The target was a BC1872 family protein from an unclassified Paenibacillus, possibly a single domain of it.

Target sequence: MTQTALTREQVLAMEPGQELDALVAQHVMGWHKGDPWGGAYWVDSDKCLRYEILVFKPSLHINIAWGVGEWFAETGIRGRYAKRLKEVILANKGECSTFDMVHASPADRCKAALLAVLDL

Starting nanobody (VHH), numbered sequentially along the chain: QVQLVESGGGLAQAGGSLRLSCAASGRTSDIDSNAWFRQPPGKEREFVAAGRVVLGDTYYADSVKGRFTISRDNAKNTVYLQMNSLKPEDTAVYYCAARIIYYYPDPRSTEYWGQGTQVTVSS

Backbone model:
Amino acid sequence: MTQTALTREQVLAMEPGQELDALVAQHVMGWHKGDPWGGAYWVDSDKCLRYEILVFKPSLHINIAWGVGEWFAETGIRGRYAKRLKEVILANKGECSTFDMVHASPADRCKAALLAVLDL
Amino acid sequence: QVQLVESGGGLAQAGGSLRLSCAASGRTSDIDSNAWFRQPPGKEREFVAAGRVVLGDTYYADSVKGRFTISRDNAKNTVYLQMNSLKPEDTAVYYCAARIIYYYPDPRSTEYWGQGTQVTVSS
């Protein structure tokens, strides 16, 4: 996959929505727009269908954002994910309690995932 | 298990029209989407058009957009490809396809294909 020059500041400034959702699909999940039936689905590197593009909205829906976070459970960077989530919440709210971490918004979770995977 | 049978192929003149039909039988209630692909002489099979059954959204290859229309008759379990303004480069074997998608734990698909119908467009 070709790495774009995405910066920490750009990620932190993103609004919930299609652009953030696509970055999560591409950078965190490793998916791309290779569905040979006209592009309705994100696919993985083996051309397997992974998620419907119009429905994959982790920045807007907590259940999808939670699933993105679960990817980190079996990785060596789950601590990095947790640290980036704290940093995102601090940037937004000026403070970050355990409660804030547990109730982090879908968008903050997506930003944390991106910052963690990209080591930003 | 889904069986697909295409019909309506044949010879057309440039600028003319043809309508392909694809009759589906078997476990048709599980179909997520229908599509048409084509294989021009000496080339790889390529995407032409697709439509999702429930959502109704449609997709077209750039080379056919505005000229071809995919549609579905749900009562007959039949998918159509209306081909207008035909060009010699539309000459190909056209295949009807159906895709069933399983959503848990992750989306994955099973594809079913017809045997194909020849379309030949003369200049």

All structures and binding effects described here were predicted by a model, and experiments might show something different.

The first step put tyrosine in place of Arg99 in the binder's CDR3, and the variant came out behind the starting design in the prediction. Neither sequence could be placed reliably on the target, so the loss could not be traced to any contact. The starting design remained the template.

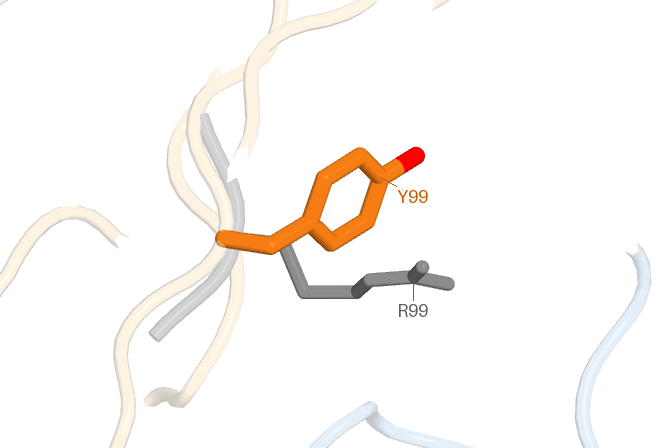
Tyrosine in place of Arg99, with the old binder laid onto the new pose and no target residue near enough to draw; close-ups show old side chains in gray, new ones in orange and target residues in blue. Each close-up shows one of several predicted models, with close polar atoms joined by dashes; the description keeps to bonds found in a majority of the models.

Leucine in place of Tyr59, in CDR2, was predicted to weaken binding. The mutation removed an aromatic ring and a hydroxyl group, but with the binder's position uncertain both before and after, the contacts offered no explanation. Tyr59 was kept.

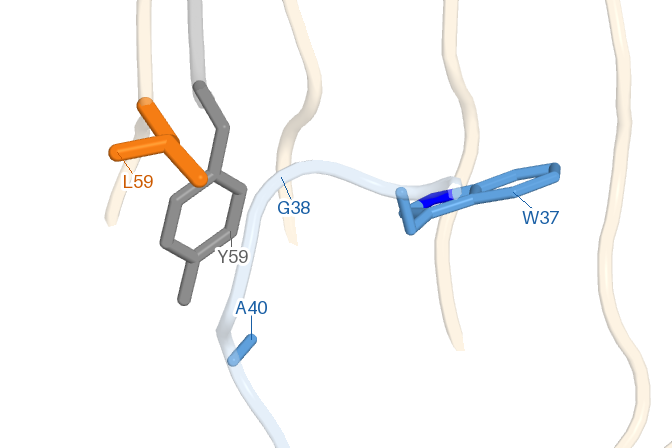
Leucine in place of Tyr59, with target residues Trp37, Gly38 and Ala40.

With arginine in place of Asn34, in CDR1, the design came out ahead in the prediction and became the template. The binder now took up a definable position on the target, in which Arg34 only grazed Trp37, a residue in one of the target's loops. So light a contact hardly accounted for the gain, and the arginine may have acted indirectly, perhaps by influencing the neighboring binder loops.

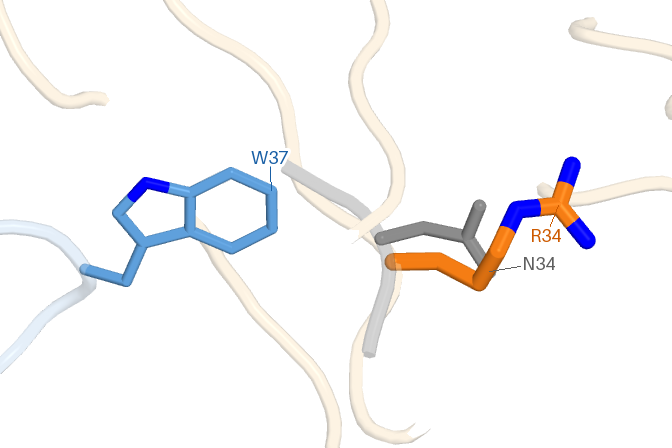
Arginine in place of Asn34, with target residue Trp37.

The next step combined threonine in place of Ser33 (CDR1) with asparagine in place of Asp57 (CDR2), and was predicted to strengthen binding greatly. Thr33 lay against the target's Trp37, as the serine had. Asn57 kept the aspartate's contact with Leu54 in a target helix, and also met Glu52 on a target strand, forming a hydrogen bond to it. A neutral amide can donate such a bond, whereas an aspartate would tend to repel the glutamate.

The surrounding contacts shifted too. The binder's Tyr59 left Gly38, settled against Leu54 and hydrogen-bonded to Glu52, while its Arg52 moved from Ala40 to Tyr41. The binder's Asp32 was no longer close to the like charge of Glu52. A better environment for that glutamate was a plausible source of the gain, although neither mutation was tested alone. Both entered the template.

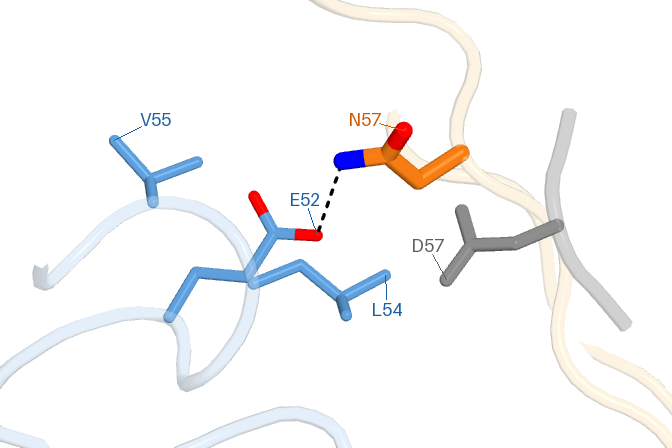
Asparagine in place of Asp57, with target residues Glu52, Leu54 and Val55.

Valine in place of Ile101, in CDR3, came out far behind the template in the prediction. Both side chains rested against the target's Tyr41 and Leu49, so no contact partner was lost. Valine is one carbon shorter and may have filled this hydrophobic patch less completely, but the contacts alone did not explain so large a drop. Ile101 stayed.

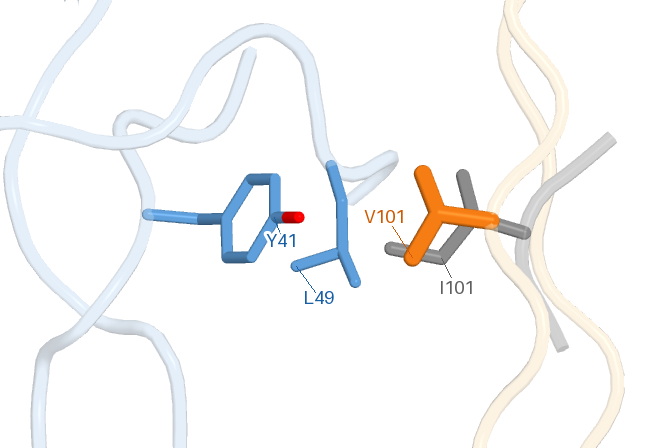
Valine in place of Ile101, with target residues Tyr41 and Leu49.

Arginine in place of Pro107, also in CDR3, left predicted binding essentially unchanged. Like the proline, it lay against the target's Cys48 and Arg50. It added a hydrogen bond to the backbone of Leu49, but also brought a positive charge close to that of Arg50, and the two effects may have cancelled. The mutation was not adopted.

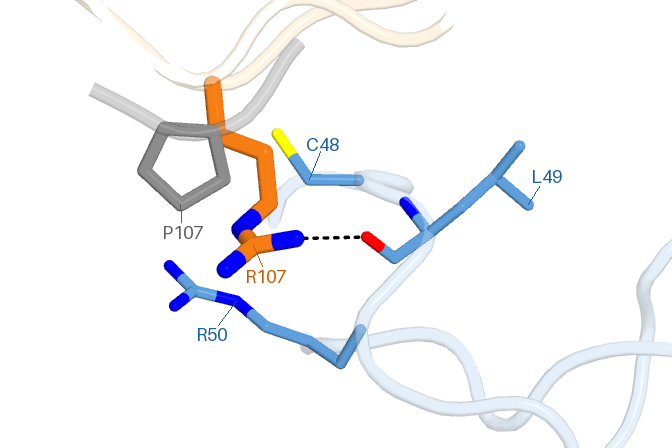
Arginine in place of Pro107, with target residues Cys48, Leu49 and Arg50.

Leucine in place of the same Pro107 was predicted to weaken binding. It touched the target's Leu49 and Arg50 but not Cys48, and the changes spread across the interface. The binder's Arg52 lost its packing against Tyr41 and Glu52, and Asp32 lost its hydrogen bond to Tyr41. In exchange, Arg52 returned to Ala40, Tyr59 returned to Gly38, and Tyr103 hydrogen-bonded to Tyr41. Since arginine had been tolerated, the cost probably lay in this shifted arrangement more than in the loss of the proline ring itself. The template kept Pro107.

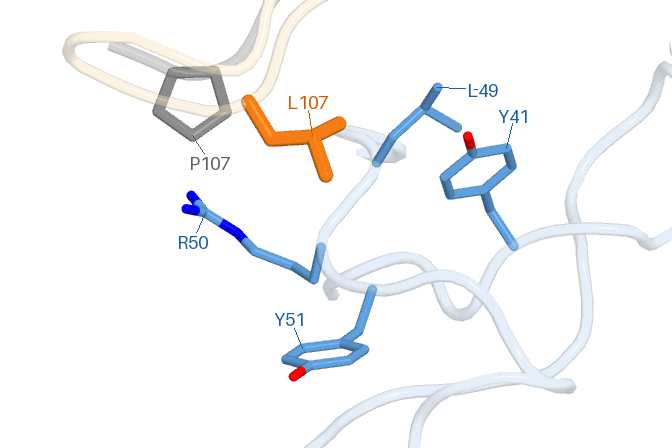
Leucine in place of Pro107, with the old binder laid onto the new pose and target residues Tyr41, Leu49, Arg50 and Tyr51.

Glycine in place of Ala98, in CDR3, came out level with the template in the prediction. Both residues made only marginal contact with the target's Trp37, which suggested that the alanine's methyl group contributed little. The template was left as it was.

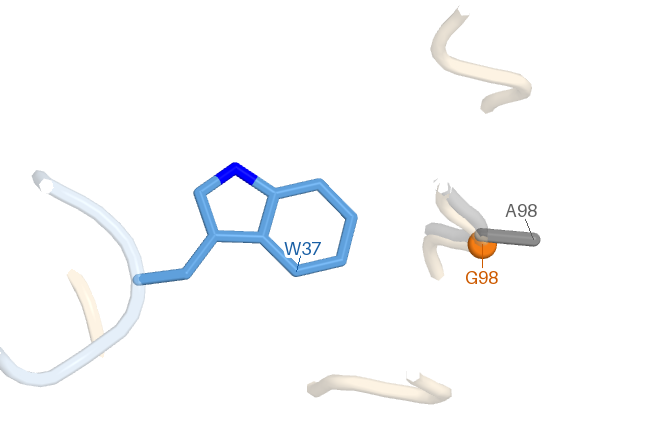
Glycine in place of Ala98, with target residue Trp37.

A variant with histidine in place of the binder's Arg52, in CDR2, fell behind in the prediction. The histidine still lay against the target's Tyr41 and Glu52, and it formed a hydrogen bond to Tyr41, but the arginine's salt bridge to Glu52 was gone. Histidine is shorter and mostly uncharged at neutral pH, and its hydrogen bond apparently did not make up for the charge pair. Arg52 was retained.

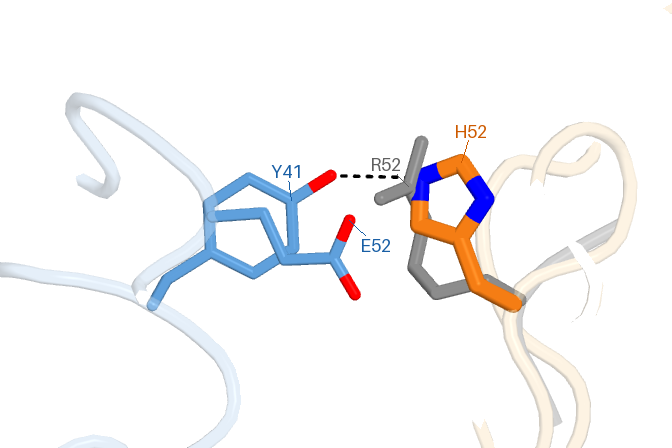
Histidine in place of the binder's Arg52, with target residues Tyr41 and Glu52.

Tyrosine in place of Ala98, together with histidine in place of Arg99, was predicted to weaken binding severely. In the template, Arg99 formed a salt bridge with the target's Asp35 and lay against Trp37 and Leu49, while Ala98 just reached Trp37. The variant had no dependable position on the target. Loss of the salt bridge, crowding by the tyrosine ring, or both could have been responsible, and the pair was discarded.

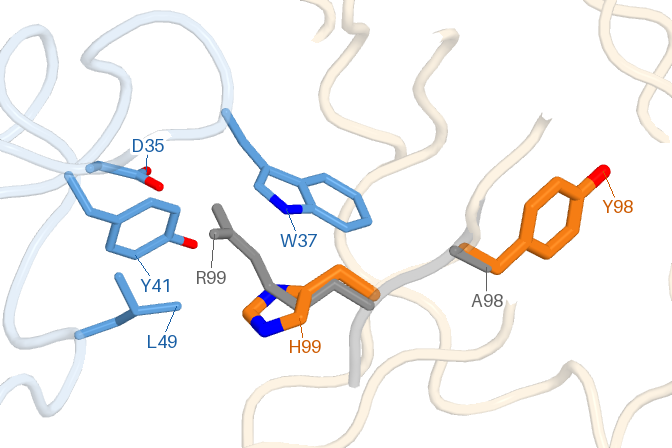
Tyrosine in place of Ala98 and histidine in place of Arg99, laid onto the template's pose, with target residues Asp35, Trp37, Tyr41 and Leu49.

Valine in place of Ala50, in CDR2, came out behind in the prediction. The alanine had only brushed the target's Trp37, whereas the valine pressed against it. More hydrophobic contact was therefore no benefit here, possibly because the branched side chain intruded on space that the tryptophan needed. Ala50 was kept.

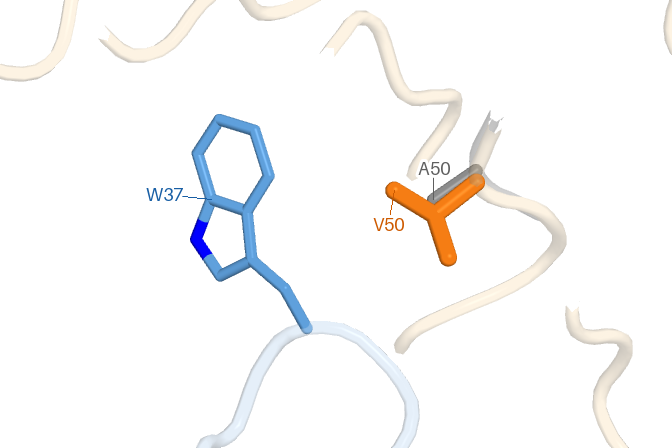
Valine in place of Ala50, with target residue Trp37.

The following step put tyrosine in place of the binder's Arg52 and leucine in place of Arg99. Predicted binding weakened sharply, and the model could no longer settle on a placement for the binder. The two arginines had formed salt bridges with the target's Glu52 and Asp35, respectively, and neither replacement carried a charge to pair with those acids. This step could not apportion the loss between them, and neither mutation was carried forward.

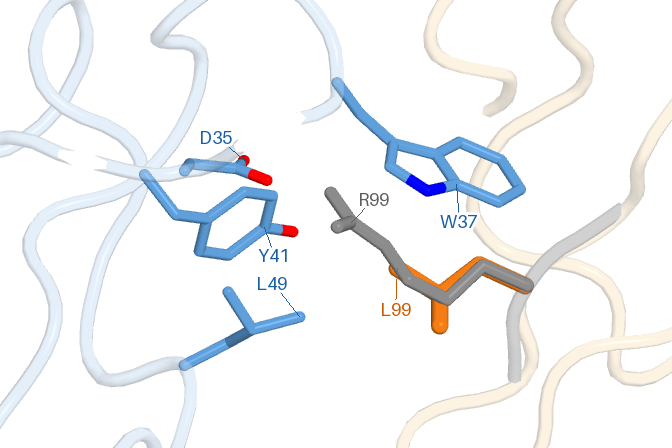
Leucine in place of Arg99, from the double mutant laid onto the template's pose, with target residues Asp35, Trp37, Tyr41 and Leu49.

Valine in place of Ala35 (CDR1), combined with isoleucine in place of Glu111 (CDR3), finished far behind in the prediction. Both original residues had lain against the target's Trp37, and Glu111 had also hydrogen-bonded to it. Isoleucine's side chain cannot make that bond, and valine added bulk beside the ring. Either change might have disturbed the fit, but the variant gave no trustworthy complex to inspect. The template was unchanged.

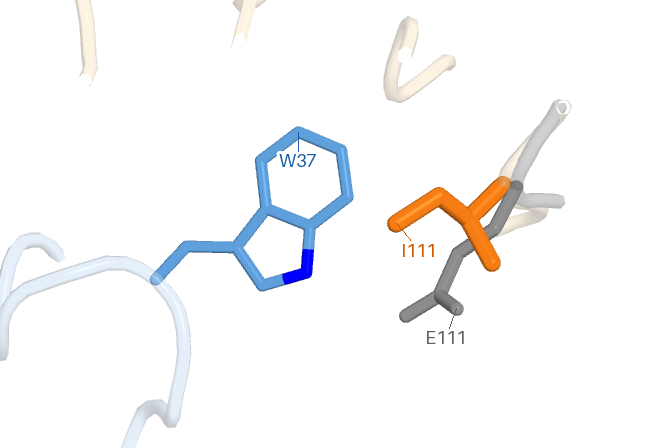
Isoleucine in place of Glu111, from the double mutant laid onto the template's pose, with target residue Trp37.

A design with valine in place of Arg99 and tryptophan in place of Ile101 was predicted to bind much more weakly, and its position on the target was unresolved. Valine could not reproduce the salt bridge to the target's Asp35, and tryptophan put a large ring where isoleucine had fitted against Tyr41 and Leu49. Their separate effects were unknown, and both were dropped.

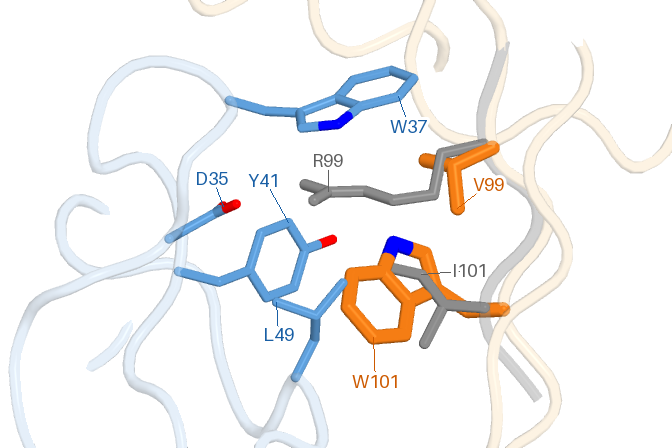
Valine in place of Arg99 and tryptophan in place of Ile101, laid onto the template's pose, with target residues Asp35, Trp37, Tyr41 and Leu49.

Aspartate in place of Leu55 (CDR2), along with glycine in place of Arg99, also came out far behind in the prediction. Leu55 had touched Val55 in the target's helix, a nonpolar neighbor with little to offer a carboxylate. Glycine removed the whole side chain that had reached Asp35, Trp37 and Leu49. No reliable binding position emerged, the two mutations could not be judged separately, and the template stood.

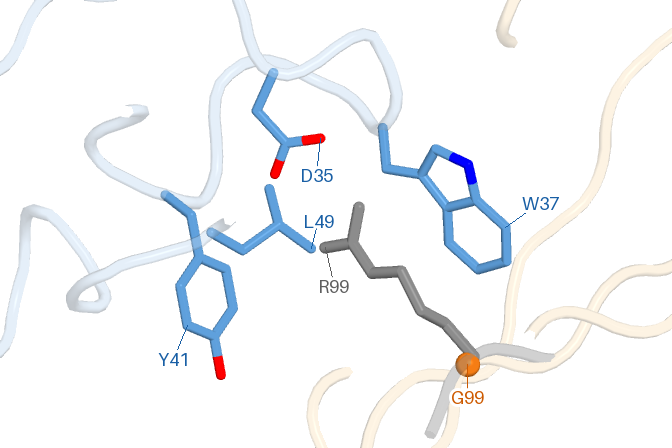
Glycine in place of Arg99, from the double mutant laid onto the template's pose, with target residues Asp35, Trp37, Tyr41 and Leu49.

Valine in place of Ala97, at the base of CDR3, was predicted to weaken binding drastically. The alanine had sat against the target's Trp37, and two added methyl groups were enough to leave the binder without a well-defined placement. As at position 50, the likely reading was that the space around the tryptophan had little room for a branched residue. Ala97 remained.

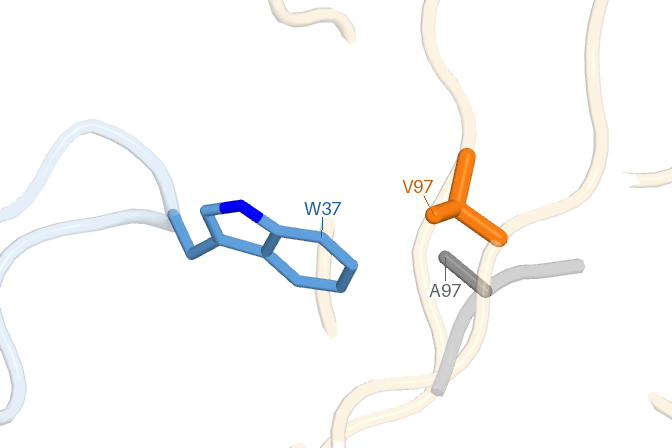
Valine in place of Ala97, with target residue Trp37.

Leucine in place of Arg99, this time alone, fell far behind in the prediction and gave no dependable complex. Leucine could in principle offer hydrophobic contact to the target's Trp37 and Leu49, but it lacked the reach and charge to pair with Asp35. Replacing Arg99 was thus sufficient for a large predicted loss, and may have contributed to the losses in all the double mutants that lacked it. The arginine stayed in the template.

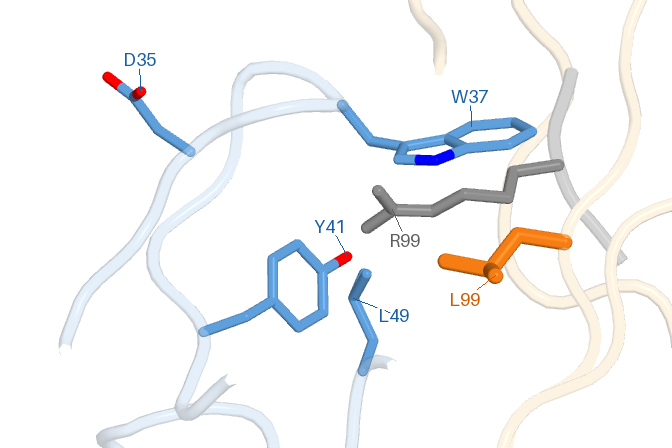
Leucine in place of Arg99 as a single mutation, with target residues Asp35, Trp37, Tyr41 and Leu49.

Glycine in place of Leu55 was predicted to strengthen binding, and it was adopted. The leucine's contact with the target's Val55 disappeared, and the glycine made no persistent contact of its own, so direct interactions did not explain the gain. Glycine allows backbone conformations that other residues disfavor, and may have let CDR2 sit more comfortably around the nearby Arg52 and Asn57.

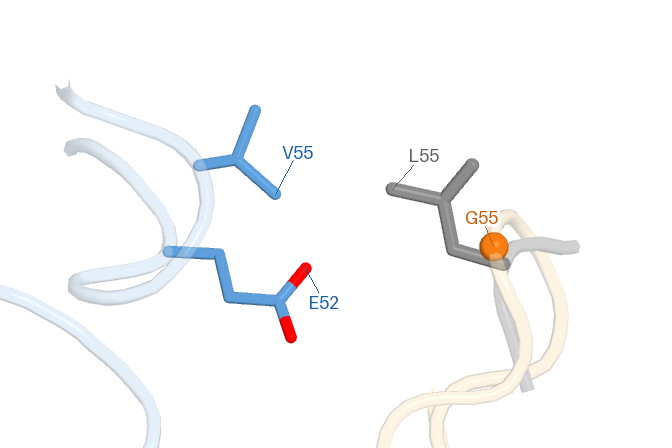
Glycine in place of Leu55, with target residues Glu52 and Val55.

This variant was the best design overall. It carried threonine in place of Ser33, arginine in place of Asn34, glycine in place of Leu55 and asparagine in place of Asp57. It came out far ahead of the starting nanobody in the prediction, although confidence in its modelled interface was only moderate.

Final sequence: QVQLVESGGGLAQAGGSLRLSCAASGRTSDIDTRAWFRQPPGKEREFVAAGRVVGGNTYYADSVKGRFTISRDNAKNTVYLQMNSLKPEDTAVYYCAARIIYYYPDPRSTEYWGQGTQVTVSS

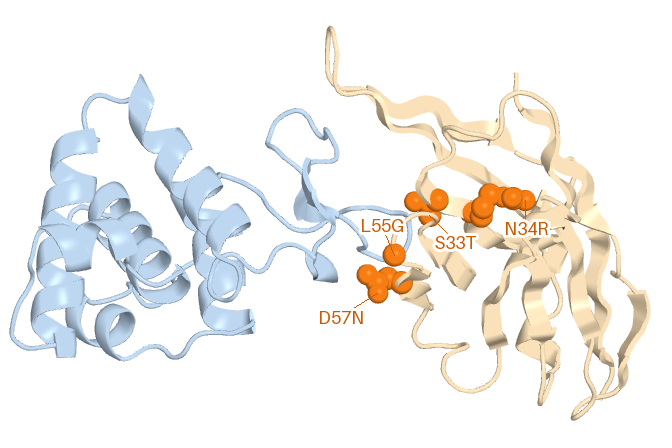
The final complex, with the target in pale blue, the binder in pale orange and the side chains that differ from the start as orange spheres.

Taken together, the predictions favored a binder that enclosed the target's Trp37 without crowding it. That residue was surrounded by the binder's Thr33, Ala35, Ala97, Arg99 and Glu111, which also hydrogen-bonded to it, and by the framework aromatics Phe37 and Phe47. Small residues were preferred at positions 50 and 97, and Arg34 helped for reasons the contacts left unclear.

The predictions also favored complementary partners for the target's acidic residues. Asp35 was best served by arginine at binder position 99. Glu52 was served by arginine at position 52 and by neutral hydrogen-bonding residues, Asn57 and Tyr59, both of which also touched Leu54. The target's Tyr41 and Leu49 suited isoleucine at position 101, with Asp32 and Arg52 supplying hydrogen bonds to Tyr41. Beside Cys48 and Arg50, proline or arginine at position 107 did better than leucine, and at position 55 glycine was preferred to a leucine contact with Val55. The changes to avoid, according to the model, were removing either salt-bridging arginine, shortening Ile101, adding branched bulk beside Trp37 and, more tentatively, placing negative charge near Glu52.